The target was a potassium channel family protein from Roseobacteraceae.

Target sequence: MRIIVVGASRFGVATLKQVMDKGHEAVLVDQSRERLDDISDEVECGLVHGDGTLPSILREAIGDGADVLMMLTNHDEANILGAAVGRSIGVERIVVQIIRPELLPICEELGLDEVVMPHETVARSIVSSLETGDNTRERTETDVENANSTD

Starting minibinder sequence: SREFLRRAVPVLRELGVMDMTLEEVERRYGPEAAEAVRQYLAGRLTEEEEERVSRVLMRVAQAAAREQ

All structures and binding outcomes described here were computed rather than measured.

The first substitution evaluated was isoleucine in place of Pro10, and the resulting variant was predicted to bind about as tightly as the starting design. Both residues, in the binder's first helix, only grazed target Leu54, so the larger side chain apparently found little to bury. The parent sequence, meaning the best design so far, stayed unchanged.

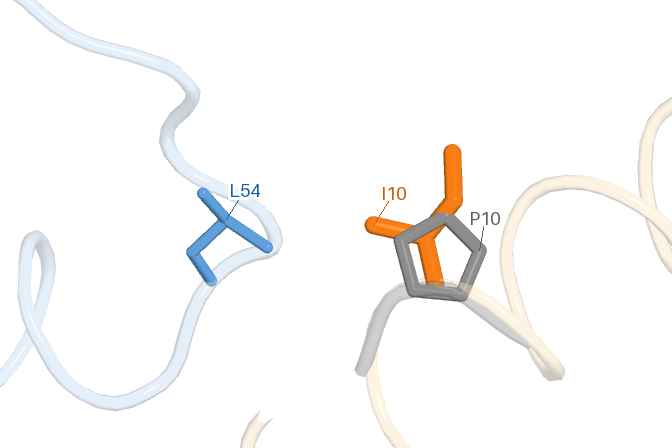
Isoleucine (orange) in place of binder Pro10 (gray), with target Leu54 in blue. Only one of the repeated predictions is pictured each time, with dashes for its possible hydrogen bonds; the text counts only contacts that most of the models share.

The variant with phenylalanine in place of Leu15, also in the first helix, showed a large loss in predicted affinity. Like the leucine, the ring rested against target Pro55, but binder Glu14 shifted its packing from target Ser56 to Leu54 and Pro55, and binder Ala65 lost its backbone hydrogen bond to target Arg59. The ring was probably too bulky to fit without disturbing the interface, and it was not kept.

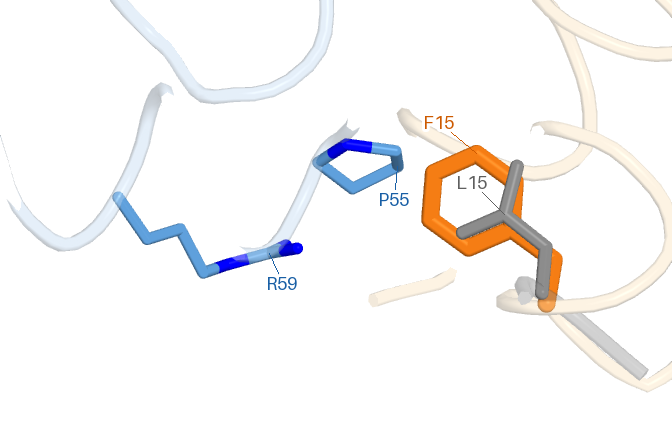
Phenylalanine in place of binder Leu15, with target Pro55 and Arg59.

With aspartate in place of Gln68, modelled binding came out about equal to that of the parent sequence. The binder's terminal glutamine had hardly reached target Arg59, whereas aspartate formed a salt bridge with it. However, the arginine lost its hydrogen bond to the backbone of binder Ala65, which may have cancelled any benefit. Gln68 was retained.

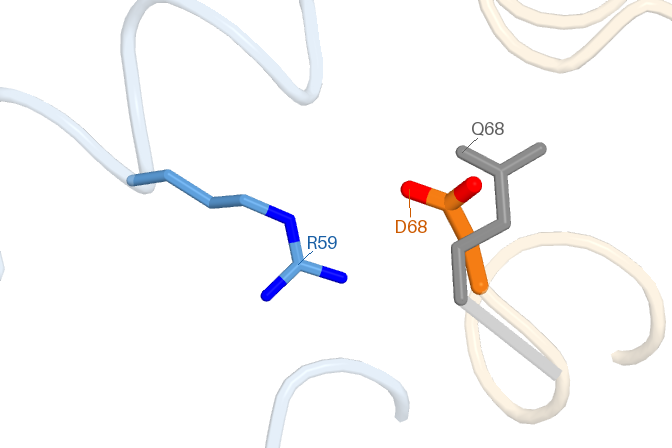
Aspartate in place of binder Gln68, with target Arg59.

Tyrosine in place of Arg66 had essentially no computed effect on binding. Either side chain at this site in the binder's fourth helix only brushed target Ser88, so exchanging a positive charge for an aromatic ring gave the position no firmer contact. The arginine stayed.

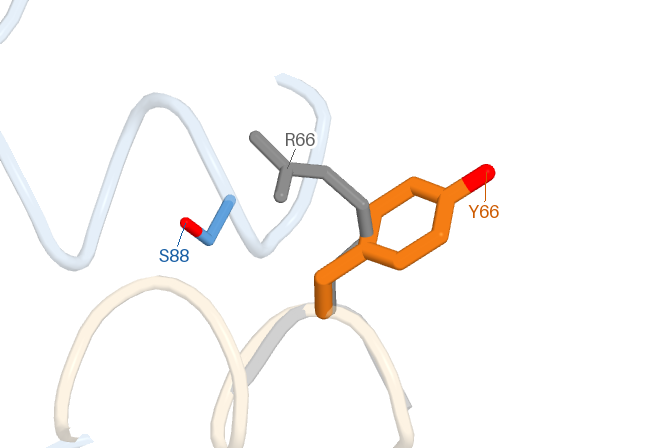
Tyrosine in place of binder Arg66, with target Ser88.

For alanine in place of Leu15, binding was expected to fall sharply. Leucine had packed against target Pro55, but alanine made no lasting contact, and binder Met58 also parted from target Leu110. Together with the phenylalanine result, this suggested that the site needed a nonpolar side chain long enough to reach the proline without crowding it. Leu15 was kept.

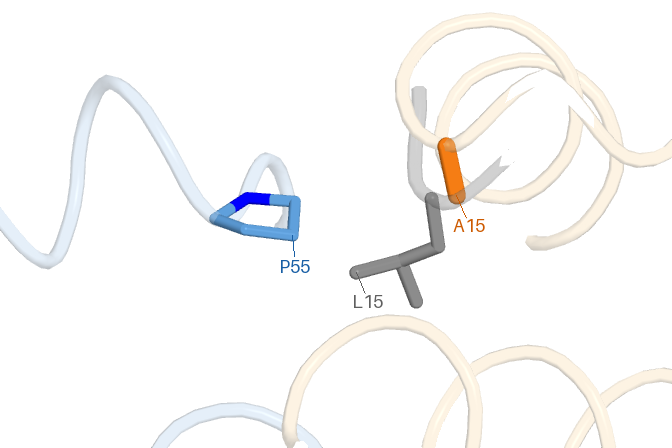
Alanine in place of binder Leu15, with target Pro55.

Histidine in place of Phe4 was evaluated next, and the variant was predicted to bind far more loosely than the parent sequence. From the first helix, phenylalanine had lain against target Glu77 and a hydrophobic patch formed by Ile80, Leu103 and Ile106. Histidine hydrogen-bonded to the glutamate but left the patch. The binder also shifted on the target, and its Arg55 lost a salt bridge to target Glu109. The smaller, more polar ring apparently could not replace the nonpolar packing, and Phe4 remained.

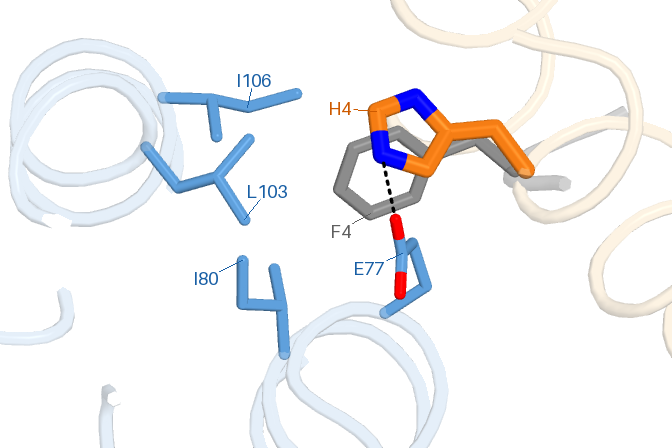
Histidine in place of binder Phe4, with target Glu77, Ile80, Leu103 and Ile106.

The variant carrying aspartate in place of Ala65, in the fourth helix, suffered a large loss in computed affinity. Where the alanine backbone had hydrogen-bonded to target Arg59, aspartate made a salt bridge with that residue and lay against target Ser88. Stripping water from a carboxylate near the target's nonpolar Val85 and Ile89 may have cost more than the bridge returned. The substitution was discarded.

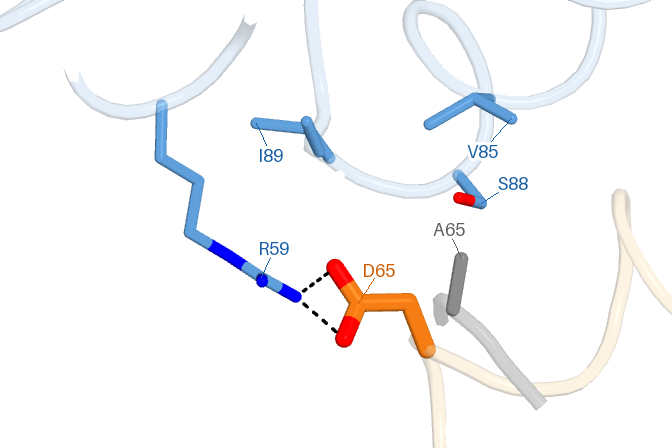
Aspartate in place of binder Ala65, with target Arg59, Val85, Ser88 and Ile89.

With valine in place of Ala65, predicted binding came out stronger than for the parent sequence. Valine kept the backbone hydrogen bond to target Arg59 and added packing against target Pro55, Ser88 and Ile89. Along the same binder helix, Met58 reached target Leu81, Gln62 hydrogen-bonded to the backbone of target Ala84, and Arg66 settled against target Ser88. The site seemed to be a largely nonpolar hollow that alanine underfilled and aspartate suited poorly. This variant became the parent sequence.

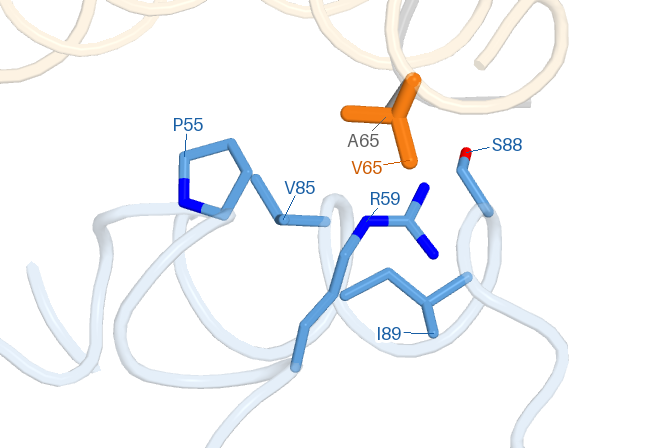
Valine in place of binder Ala65, with target Pro55, Arg59, Val85, Ser88 and Ile89.

Methionine in place of Gln62, in the fourth helix, had an unfavorable effect on modelled binding. It still touched target Ala84, and its backbone still bonded to target Ser88. Lacking an amide, however, it could not repeat glutamine's hydrogen bond to the Ala84 backbone. Packing against Ser88 also disappeared, as did the contact between binder Met58 and target Leu110. Similar length was apparently insufficient without the polar tip, so Gln62 was retained.

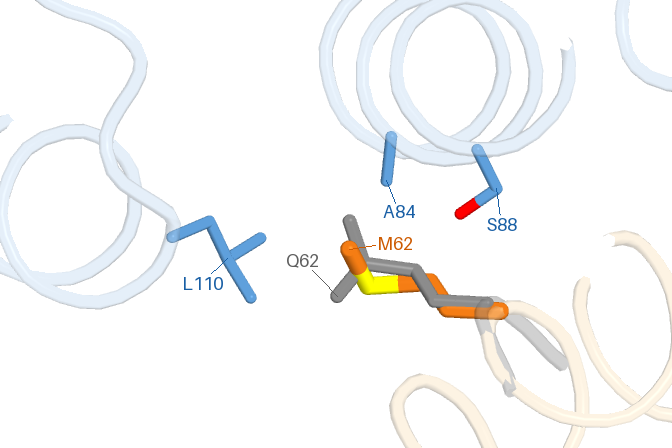
Methionine in place of binder Gln62, with target Ala84, Ser88 and Leu110.

For alanine in place of Glu14, binding was expected to drop steeply. This first-helix glutamate had rested on target Ser56 and hydrogen-bonded to both its side chain and its backbone, bonds that a methyl group cannot make. The variant could not be placed reliably on the target, so its contacts were unknown, but the result suggested that these bonds helped anchor the binder. Glu14 stayed.

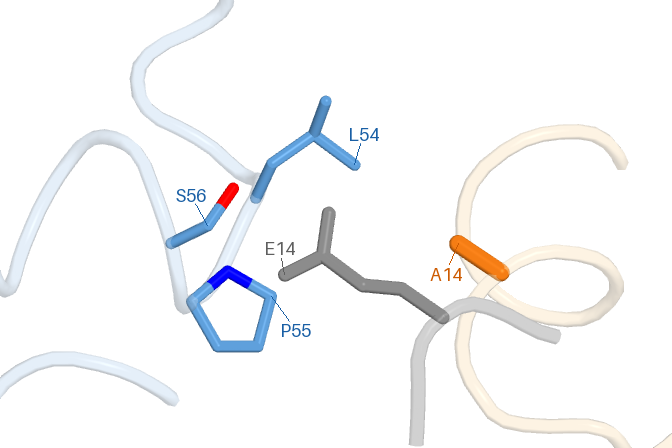
Alanine in place of binder Glu14, with target Leu54, Pro55 and Ser56.

Phenylalanine in place of Leu15 was evaluated again, now alongside Val65, and the resulting binder was predicted to be far weaker than the parent sequence. Whereas leucine had sat against target Pro55, this variant yielded no trustworthy bound arrangement. The valine evidently had not made the bulky ring tolerable, and the leucine was kept.

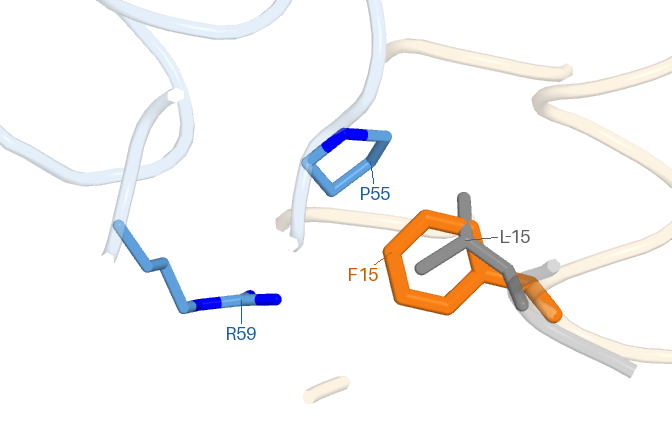
Phenylalanine in place of binder Leu15, with target Pro55 and Arg59.

The variant with tyrosine in place of Phe4 showed a large loss in predicted affinity. The ring still met target Glu77, Ile80 and Ile106, but no longer Leu103. That modest change in contacts did not by itself explain so large an effect. The added hydroxyl may have been costly to bury in the hydrophobic patch, which would agree with the result for the polar histidine. Phe4 was again retained.

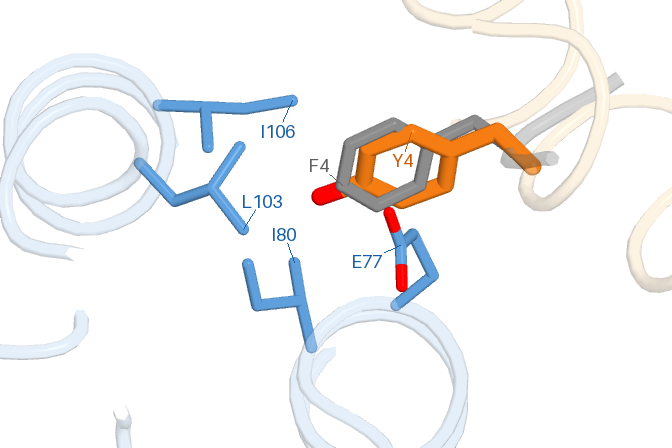
Tyrosine in place of binder Phe4, with target Glu77, Ile80, Leu103 and Ile106.

With isoleucine in place of Met58, in the fourth helix, computed binding came out stronger than for the parent sequence. Methionine had touched target Leu81 and Leu110, whereas isoleucine kept only Leu110, and binder Phe4 lost touch with target Leu103. The contacts therefore did not account for the gain. One possibility was that the branched, less flexible side chain gave up less freedom on meeting the same nonpolar surface. Ile58 joined Val65 in the parent sequence.

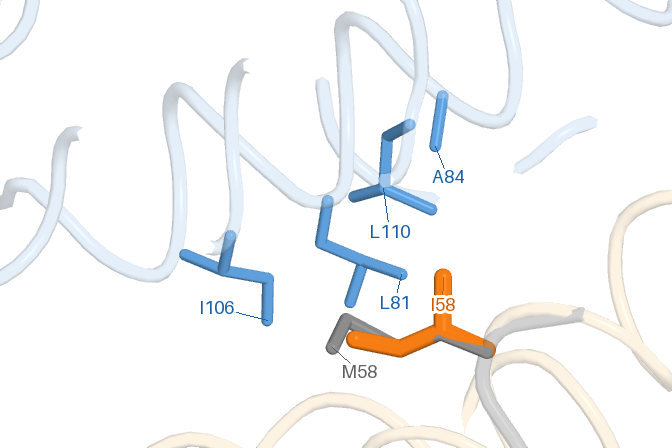
Isoleucine in place of binder Met58, with target Leu81, Ala84, Ile106 and Leu110.

The predicted effect of asparagine in place of Gln62 on binding was strongly unfavorable. Asparagine stayed against target Ala84 and bonded to target Ser88 through its side chain. It lacked glutamine's hydrogen bond to the Ala84 backbone, however, along with the packing and backbone bond to Ser88. Taken with the methionine variant, this implied that the position needed both an amide and the reach of glutamine's extra methylene group. The substitution was not kept.

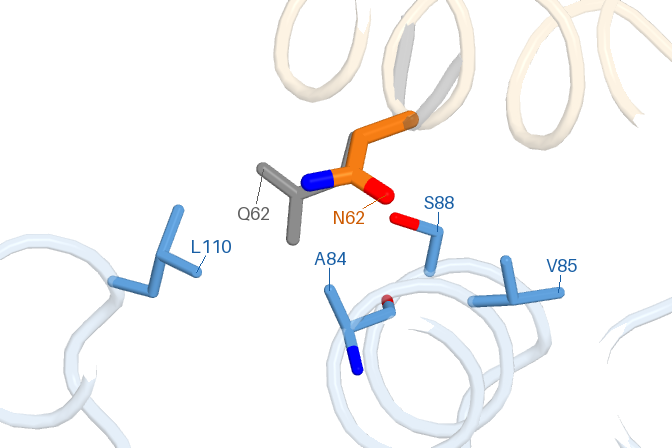
Asparagine in place of binder Gln62, with target Ala84, Val85, Ser88 and Leu110.

For valine in place of Ala61, binding was expected to hold at about the same level. This fourth-helix alanine had made no persistent contact, and valine only skimmed target Leu81 and Val85. Meanwhile, binder Val11 lost its packing against target Leu81, as did binder Gln62 against target Ser88. The added bulk seemed to bring no net benefit, and Ala61 remained.

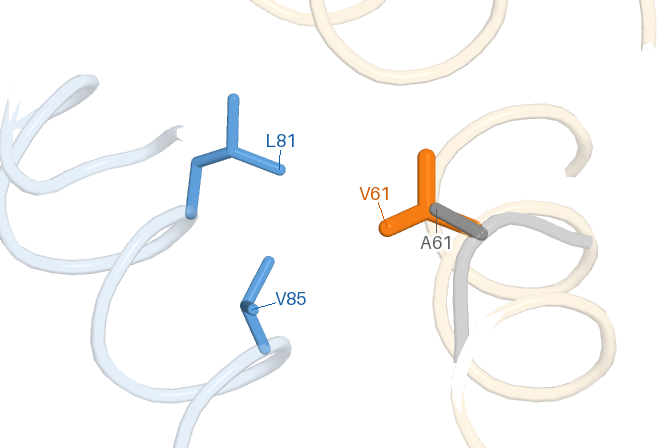
Valine in place of binder Ala61, with target Leu81 and Val85.

When proline in place of Val53 was evaluated, the variant was predicted to bind far more loosely than the parent sequence. Neither residue kept contact with the target, yet the binder moved to a different position. Proline lacks the backbone amide hydrogen used in helical bonding, so it probably distorted the fourth helix, which carried much of the interface. Val53 was retained.

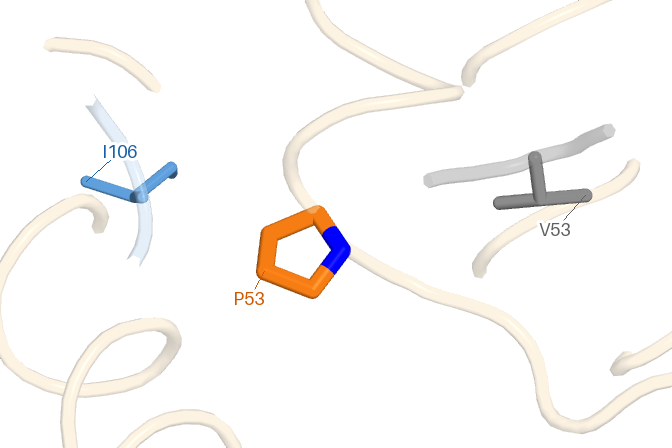
Proline in place of binder Val53, with target Ile106 and the parent binder laid onto the variant's pose.

The best design overall carried valine in place of Ala65 and isoleucine in place of Met58. It was predicted to bind far better than the starting design, and its interface was modelled with confidence.

Final minibinder sequence: SREFLRRAVPVLRELGVMDMTLEEVERRYGPEAAEAVRQYLAGRLTEEEEERVSRVLIRVAQAAVREQ

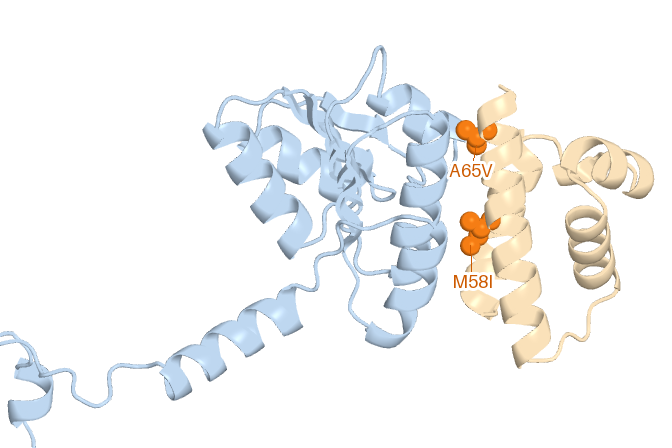
The whole final complex, with the target in pale blue, the binder in pale orange, and binder Ile58 and Val65 as orange spheres.

The predictions favored a binder that met this target through its first and fourth helices, combining closely fitted nonpolar side chains with a few well-placed hydrogen bonds. In the first helix, they favored phenylalanine at position 4 against target Ile80 and Ile106, glutamate at position 14 bonding to target Ser56, and a medium-sized leucine at position 15 against target Pro55. In the fourth, they favored branched nonpolar residues at positions 58 and 65, the former on target Leu110 and the latter among target Pro55, Ser88 and Ile89, with glutamine at position 62 reaching the backbone of target Ala84. Binder Arg7 and Val11 supplied further packing, and binder Arg55 formed a salt bridge with target Glu109, although these positions were not varied.

The predictions disfavored more polar rings at position 4, removal of the carboxylate at 14, a much smaller or larger residue at 15, a shorter or nonpolar side chain at 62, a negative charge at 65 and proline at 53 within the fourth helix. The substitutions tried at the peripheral positions 10, 61, 66 and 68 made little difference, and neither new salt bridge to target Arg59 improved modelled binding.